Scientist: A phenylalanine at the end of a helix, with charged residues nearby, marks this site on a PIN domain protein from Methanothrix. The target sequence is MIFIDTNIFYNAFFDTKFSNSARRFIDQNHKLVTSSTVIHELIFVSVRNLCEERYGTKNHASFKRFLIDNGYAPFEKEIEAIFRFIDARCISLVPINDDMNHWRETMIQYRLLPYDALIASTCYRNGIKKIASFDRDFRRVDFLEVVEL

The starting design, a minibinder of 67 residues, is SLDDYASESGILFPRFSGNKVVYALKDKDDPDNRPKAYLLVDEDGDEYLFEDAKDFDDVLERAKELR

Predicted structure:
Amino acid sequence: MIFIDTNIFYNAFFDTKFSNSARRFIDQNHKLVTSSTVIHELIFVSVRNLCEERYGTKNHASFKRFLIDNGYAPFEKEIEAIFRFIDARCISLVPINDDMNHWRETMIQYRLLPYDALIASTCYRNGIKKIASFDRDFRRVDFLEVVEL
Amino acid sequence: SLDDYASESGILFPRFSGNKVVYALKDKDDPDNRPKAYLLVDEDGDEYLFEDAKDFDDVLERAKELR
């Protein structure tokens, strides 16, 4: 099993310098898993980026104002595409780690941002030893192998 | 339609470009994940199937002439 971080999906769907690497990784590997917190972040960063590109929102306040004023209708086809992809590739969701002490200890020990610590702690709970991410910070986590991309 | 293609073909990847989504589609039976066709969904939700496109960029270039 390999846990898929948000930035793998994002680079697979948006045209970036890492797009070919992200797509090739997903094509060449089986037993890919993720979590609901990754999907939540993926939706947020995808919609925020689309909003910035299409409507010029430049910060959190203007992005939030746009969503209040217009709803998600401008982004529904991209949101749908994300869920269709997850289903089509049979990417399984694993339960997040609800052990708040393990999460906190992981964050402090490996000097991770809280979000990244939750991902690492979730991998630990589920016995997942491999993570796919462009984020080098996971290399500090001694119970994880960051796979080659 | 997208629902018909999702049930009969495999979705390889969506690409988000401008106000459009382009799906790369494969034959469900193809173990090599080779693209079979591309389906463009435009800003109005209209769907355009490209069975002879070479890649995403080819589809997006052809899409410039749809309106």

How do they meet?

Colleague: The binder's first strand lies against target Phe13, Phe14 and Phe85, while its second reaches target Lys77, Glu78 and Ala81. All structures and effects here come from models, with no experimental test. Each design is built on the running best and compared with it, and every replacement is in the binder.

Scientist: What happens with p.Asn19Tyr in a loop and p.Asp42Ala in the third strand?

Colleague: The pair is predicted to diminish binding sharply. Binder Asn19 hydrogen-bonds to target Arg54 and, through backbone, to Lys77, which binder Asp42 only grazes. The new design has no reliable placement. Tyrosine may be too large for the amide's role, but either replacement could be responsible.

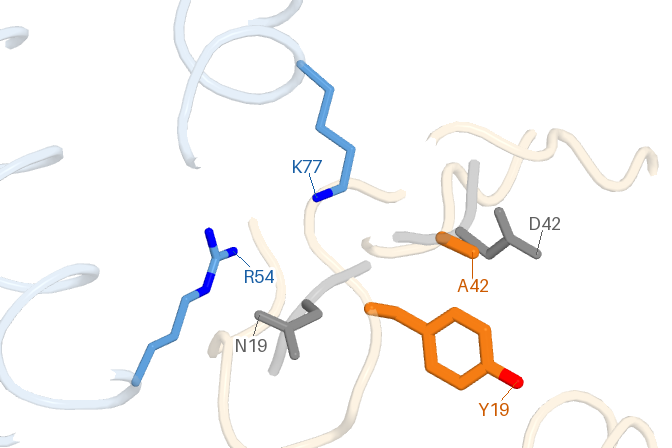
Binder p.Asn19Tyr and p.Asp42Ala are overlaid on the earlier pose near target Arg54 and Lys77, with old side chains gray, new ones orange and target residues blue. The close-ups each come from a single predicted structure, whose polar contacts are dashed; some don't hold up in repeat predictions, and the text doesn't count them.

Scientist: And p.Asp3Gln in the first helix, with p.Val21Phe in the second strand?

Colleague: They are also predicted to diminish binding greatly. Binder Asp3 forms a salt bridge with target Arg84, and binder Val21 rests against target Lys77 and Glu78. Glutamine lacks the charge and the ring may crowd its neighbours, though the resulting complex is too uncertain to tell.

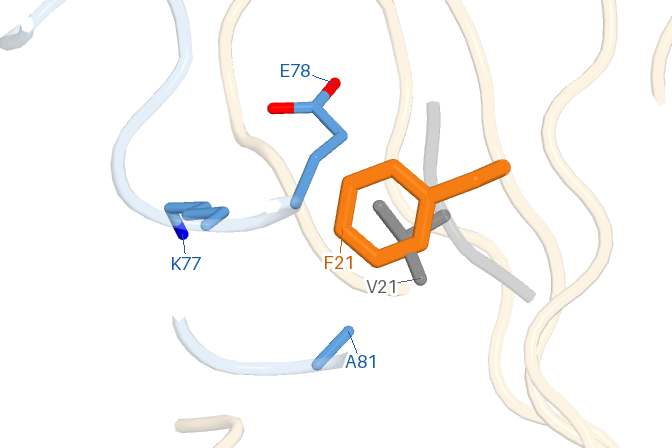
Binder p.Val21Phe is shown with target Lys77, Glu78 and Ala81.

Scientist: What about p.Arg15Lys and p.Tyr23Met, in the first and second strands?

Colleague: Predicted binding is much diminished. Binder Lys15 loses arginine's salt bridge to target Asp15 yet stays near the like charge of target Arg23. Binder Tyr23 covers target Ala81 and Arg84, whereas methionine merely brushes Ala81. Binder Leu2 and Asp3 also let go of target Arg84.

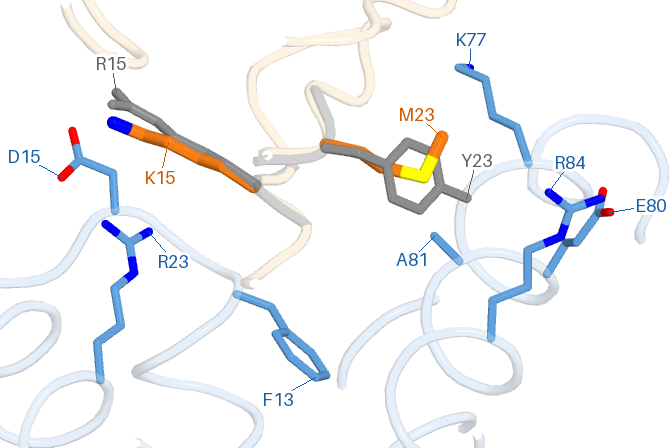
Binder p.Arg15Lys and p.Tyr23Met appear with target Asp15, Arg23, Ala81 and Arg84.

Scientist: How do p.Gly10Tyr in the first strand and p.Asn33Ala in a loop fare?

Colleague: They are predicted to boost binding, and both enter the running best. Neither new residue holds a lasting target contact, so any effect seems indirect. Binder Ile11 shifts from target Arg84 to Phe85, binder Phe13 meets target Phe13, and binder Lys26 gains a salt bridge to target Asp27. Meanwhile, binder Leu12 and Tyr23 lose target Arg89 and Arg84, respectively.

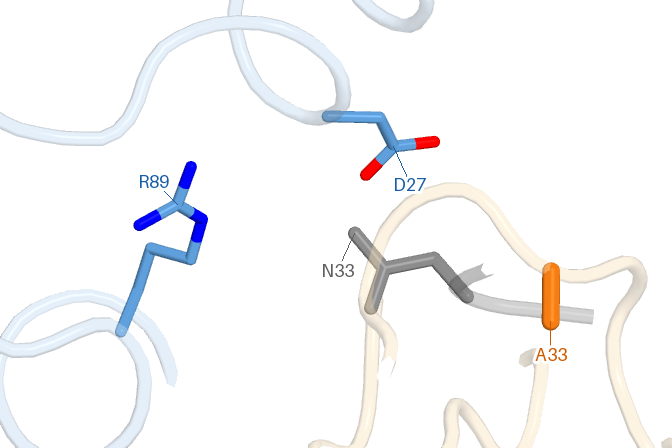
Binder p.Asn33Ala is shown near target Asp27 and Arg89.

Scientist: Take p.Phe13Val in the first strand and p.Gly18Leu in the following loop.

Colleague: That design is predicted to diminish binding severely. Binder Phe13 nestles among target Ala12, Phe13, Arg23, Ile26, Asp27 and Phe85, and binder Gly18 makes a backbone hydrogen bond with target Arg54. No dependable pose remains. Valine offers less surface and leucine may strain the loop, but their effects are inseparable here.

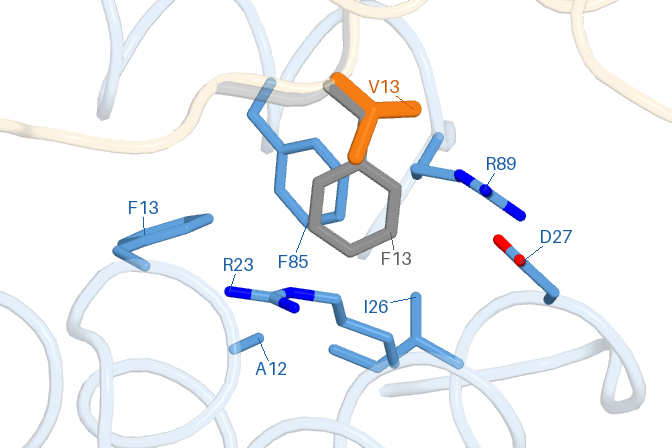
Binder p.Phe13Val appears among target Ala12, Phe13, Arg23, Ile26, Asp27 and Phe85.

Scientist: What of p.Arg15Phe, with p.Phe56Tyr in the second helix?

Colleague: Together they are predicted to boost binding, and both are kept. Binder Phe15 gives up the salt bridge to target Asp15 and lies against target Phe14, Asp15 and Arg23. A neutral ring plausibly relieves repulsion from that arginine while covering more surface. Binder position 56 touches target Arg23 before and after, and its share is unknown.

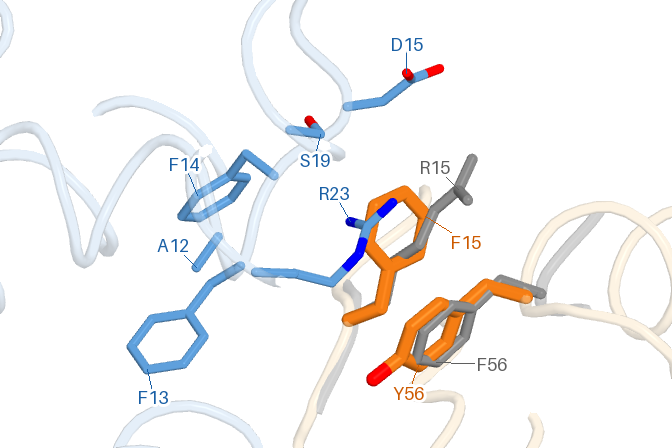
Binder p.Arg15Phe and p.Phe56Tyr are shown with target Phe14, Asp15 and Arg23.

Scientist: Now p.Phe13Trp with p.Val21Arg?

Colleague: These are predicted to diminish binding. Binder Trp13 keeps phenylalanine's partners and adds a hydrogen bond to the backbone of target Ala12, while binder Arg21 adds a salt bridge to target Glu78. However, binder Asn19 loses its bond to target Lys77, and binder Asp57 approaches the like-charged target Asp15. Extra polar contacts need not improve the overall fit.

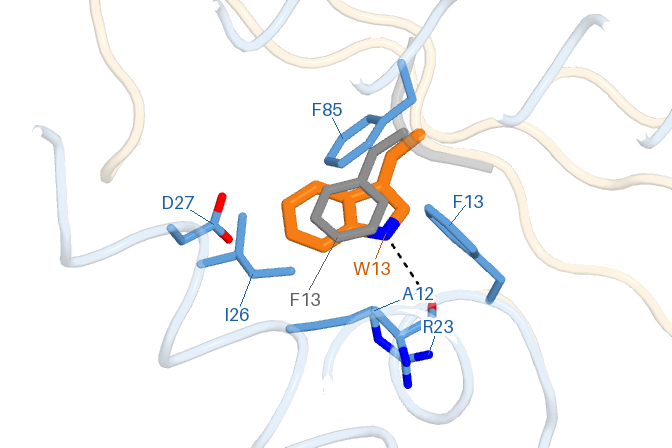
Binder p.Phe13Trp appears with target Ala12, Phe13, Arg23, Ile26, Asp27 and Phe85.

Scientist: And p.Phe16His in the first strand, alongside p.Tyr23Arg?

Colleague: Modelled binding diminishes steeply. Binder Phe16 pairs backbones with target Phe13 and sets its ring among target Phe13, Phe14, Glu78, Ala81 and Ile82. Binder Tyr23 covers target Ala81. The design finds no convincing position, perhaps because more polar side chains suit this largely greasy patch poorly.

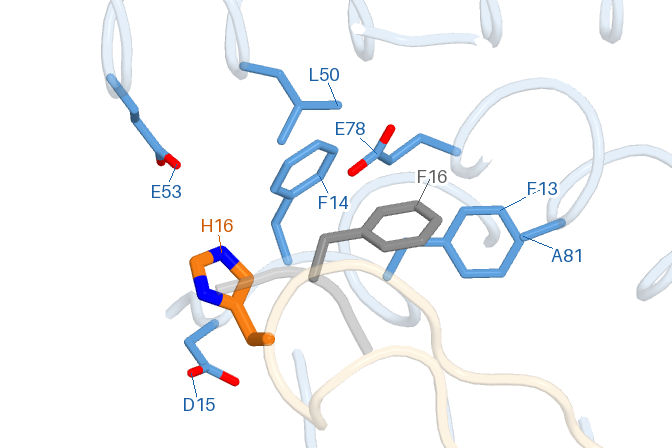
Binder p.Phe16His is shown near target Phe13, Phe14, Glu78 and Ala81.

Scientist: What comes of p.Phe13Ala and p.Ser17Lys, both in the first strand?

Colleague: Predicted binding is about unchanged, so the running best stands. Binder Ala13 retains only target Phe85, while binder Lys17 forms a salt bridge to target Asp15 that serine cannot. The bridge may compensate, or the ring may matter less than its contacts suggest. This also casts doubt on blaming the earlier valine's smaller size.

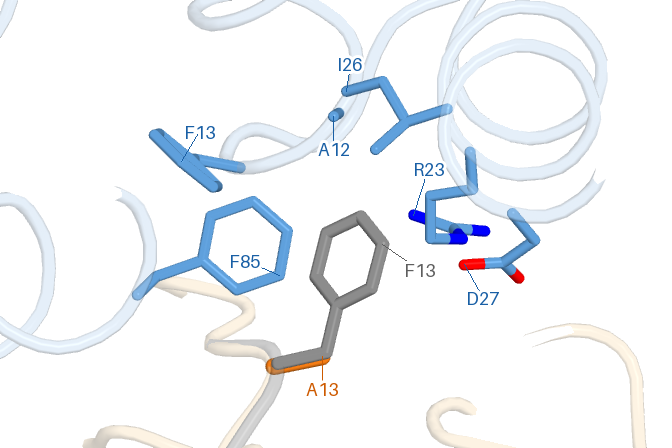
Binder p.Phe13Ala appears with target Ala12, Phe13, Arg23, Ile26, Asp27 and Phe85.

Scientist: How about p.Asp3Glu, with p.Gly45Asp in the fourth strand?

Colleague: They are predicted to leave binding much as it is, and neither is kept. Binder Glu3 loses aspartate's salt bridge to target Arg84, while binder position 45, previously unengaged, gains one to target Lys77. The changes may cancel, or both may count for little.

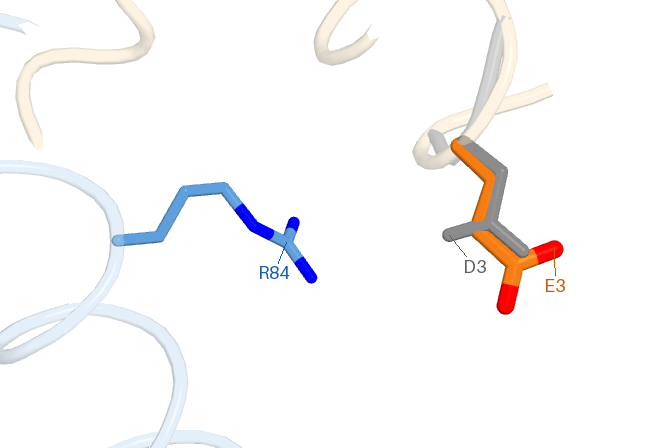
Binder p.Asp3Glu is shown near target Arg84.

Scientist: Suppose p.Ser17Lys and p.Gly45Asp come together.

Colleague: Again, little change in binding is predicted. Both new salt bridges form, to target Asp15 and Lys77, while binder Asn19 loses its backbone bond to target Lys77. Such charge pairs may barely repay the cost of shedding water, which weakens the idea that binder Lys17 compensates for a missing ring.

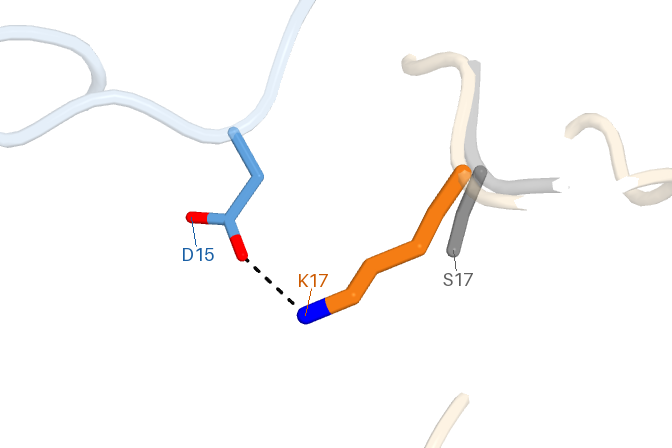
Binder p.Ser17Lys appears beside target Asp15.

Scientist: What about p.Phe16Met, with p.Lys26Tyr in the second strand?

Colleague: This pair is predicted to diminish binding. Binder Met16 preserves the backbone pairing and most of the ring's contacts but misses target Ala81. Binder Tyr26 trades a salt bridge with target Asp27 for a hydrogen bond. Either looser packing or the lost charge could explain it.

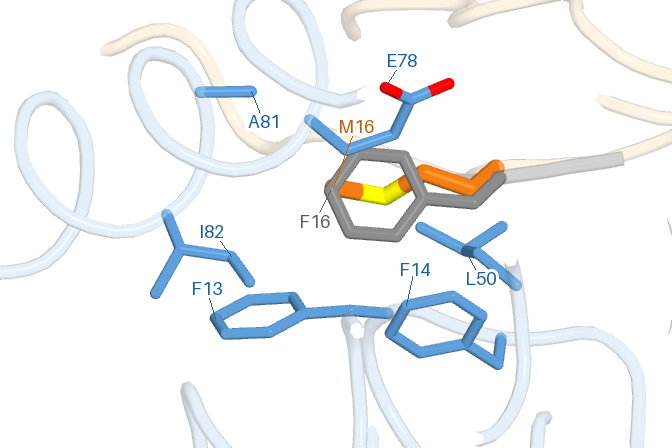
Binder p.Phe16Met is shown among target Phe13, Phe14, Glu78, Ala81 and Ile82.

Scientist: And p.Phe13Trp with p.Glu43Gly, in a loop?

Colleague: Binding is predicted to diminish here too. This time binder Trp13 loses target Ala12 and Phe13, and binder Asn19 loses its hydrogen bond to target Arg54. Binder position 43 skims target Lys77 either way. Both tryptophan designs fall behind, suggesting an oversized ring, although neither isolates it.

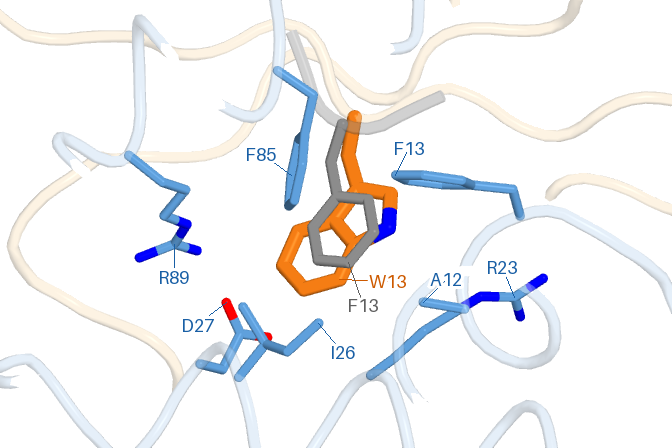
Binder p.Phe13Trp appears with target Ala12, Phe13, Arg23, Ile26 and Phe85.

Scientist: What do p.Ala6Arg in the first helix and p.Pro14Phe in the first strand do?

Colleague: They are predicted to diminish binding drastically. Binder Ala6 touches target Arg84, and binder Pro14 fits against target Phe13, Ala81 and Phe85. The new complex cannot be modelled with confidence. Arginine facing arginine may repel, and phenylalanine lacks proline's compactness and backbone restraint.

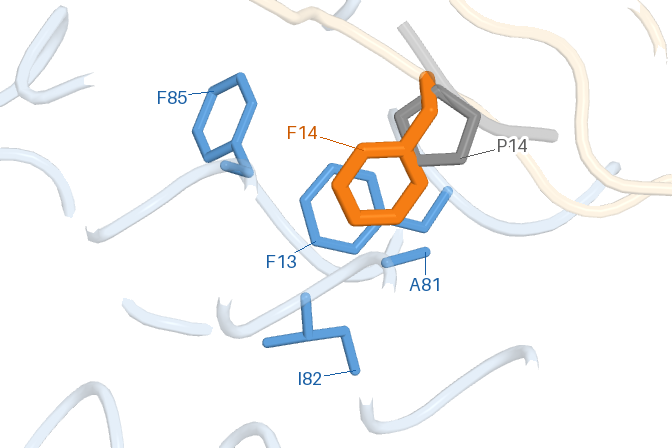
Binder p.Pro14Phe is shown with target Phe13, Ala81, Ile82 and Phe85.

Scientist: Consider p.Gly18Asn with p.Tyr23Arg.

Colleague: The prediction is greatly diminished binding. With no trustworthy pose, neither binder Gly18's backbone bond to target Arg54 nor binder Tyr23's contact with target Ala81 has a clear counterpart. Arginine at binder position 23 may dislike nearby target Lys77 and Arg84, but each design carrying it has another suspect.

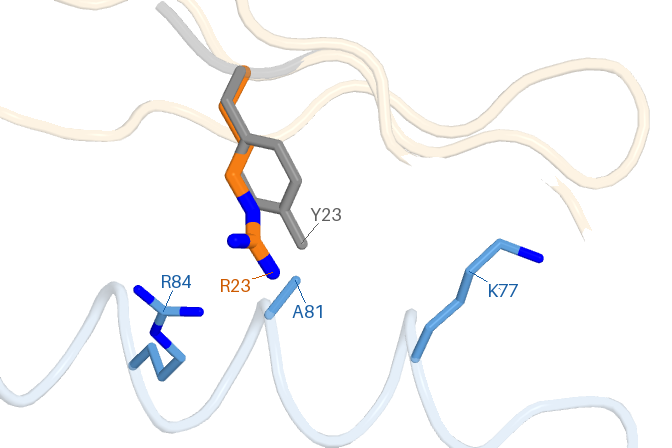
Binder p.Tyr23Arg appears near target Lys77, Ala81 and Arg84.

Scientist: And p.Gly18Ala with p.Asp42Asn?

Colleague: Predicted binding holds roughly steady, and neither carries forward. Binder Ala18 drops the bond to target Arg54, binder Asn19 gains one to target Lys77, and binder position 42 still only grazes that lysine. The loop seems to tolerate a methyl group, though perhaps not larger side chains.

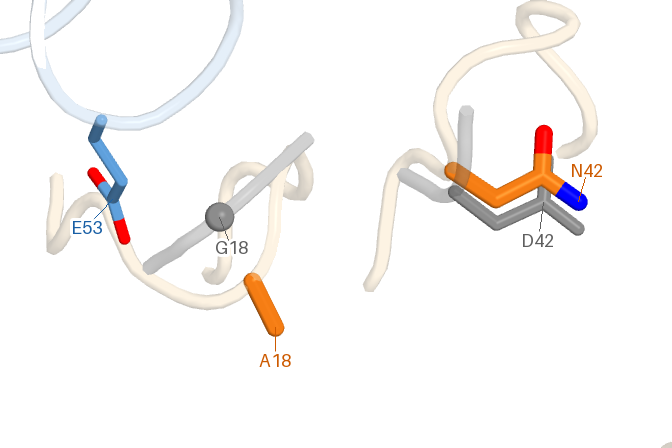
Binder p.Gly18Ala and p.Asp42Asn are shown with target Glu53.

Scientist: What about the neighbours p.Phe15Tyr and p.Phe16Leu?

Colleague: They are predicted to diminish binding. Binder Tyr15 loses target Phe14, and binder Leu16, like methionine, misses target Ala81. Binder Asn19 also loses its hydrogen bonds to target Arg54 and Lys77. New contacts from binder Ser17 and Pro31 apparently do not make up for this.

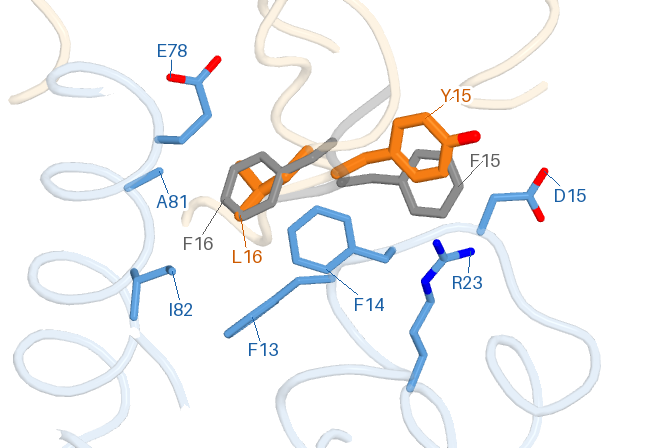
Binder p.Phe15Tyr and p.Phe16Leu appear with target Phe13, Phe14, Asp15, Arg23 and Ala81.

Scientist: How does p.Val21Ile fare with p.Asp32Glu, in a loop?

Colleague: The combination is predicted to boost binding and becomes the running best. Binder Ile21 keeps valine's contacts with target Lys77 and Glu78, perhaps filling the space better. Binder Glu32 settles against target Gln28, which the shorter aspartate hardly reaches. Binder Phe15 also gains target Phe13, although binder Phe13 loses target Asp27 and binder Asn19 its bond to target Lys77. Either replacement could deserve the credit.

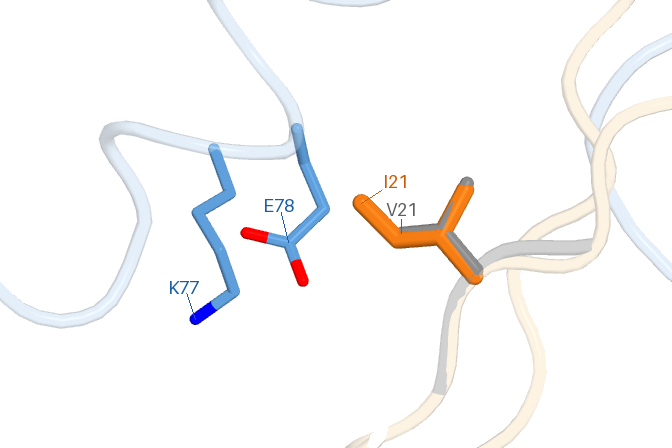
Binder p.Val21Ile is shown against target Lys77 and Glu78.

Scientist: What about the reversals p.Phe15Arg and p.Glu32Asp?

Colleague: They are predicted to diminish binding. Binder Arg15 regains its salt bridge to target Asp15, but loses target Phe13 and Phe14 and again faces target Arg23's positive charge. Binder Asp32 withdraws to a glancing touch on target Asp27 and Gln28. This fits a preference for the ring, without isolating it.

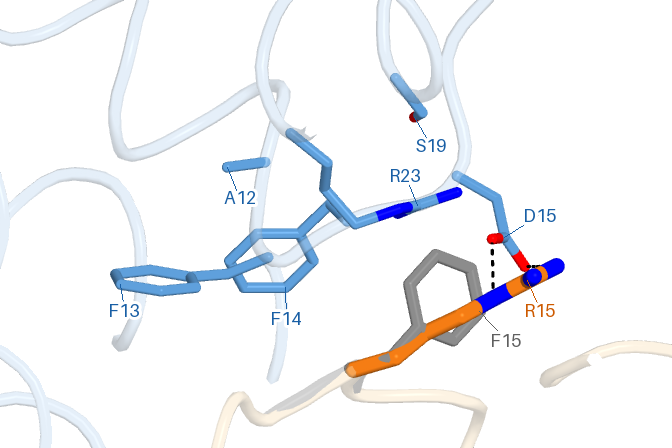
Binder p.Phe15Arg appears with target Phe13, Phe14, Asp15 and Arg23.

Scientist: Which design is best overall?

Colleague: The one carrying p.Gly10Tyr, p.Arg15Phe, p.Val21Ile, p.Asp32Glu, p.Asn33Ala and p.Phe56Tyr. It is predicted to boost binding greatly over the start, with a confidently modelled interface. Its sequence is SLDDYASESYILFPFFSGNKIVYALKDKDDPEARPKAYLLVDEDGDEYLFEDAKDYDDVLERAKELR

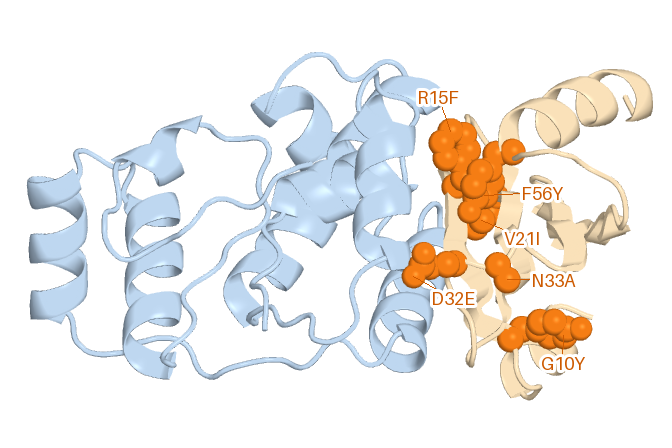
The final complex shows the target in pale blue and the binder in pale orange, with side chains that differ from the start as orange spheres.

Scientist: So what does this target want from a binder?

Colleague: The predictions favor a nonpolar strand across target Phe13, Phe14, Ala81 and Phe85. It carries binder Ile11, compact Pro14, and phenylalanines at 15 and 16, with the backbone of 16 bonded to target Phe13. Binder Phe13 makes broad contacts, though one design tolerates alanine there.

Around that strand, they favor a small residue at binder position 18, Asn19 toward target Arg54, a modest branched side chain at 21, and Tyr23 over target Ala81. At the edge, binder Lys26 meets target Asp27, binder Glu32 meets target Gln28, and binder Tyr56 meets target Arg23.

They argue against tryptophan at binder position 13, bulk at 14 or 18, positive charge at 15 or 23, and giving up the phenylalanine at 16. Added salt bridges bring no clear predicted gain. Since the replacements come in pairs, each single-position preference remains an inference.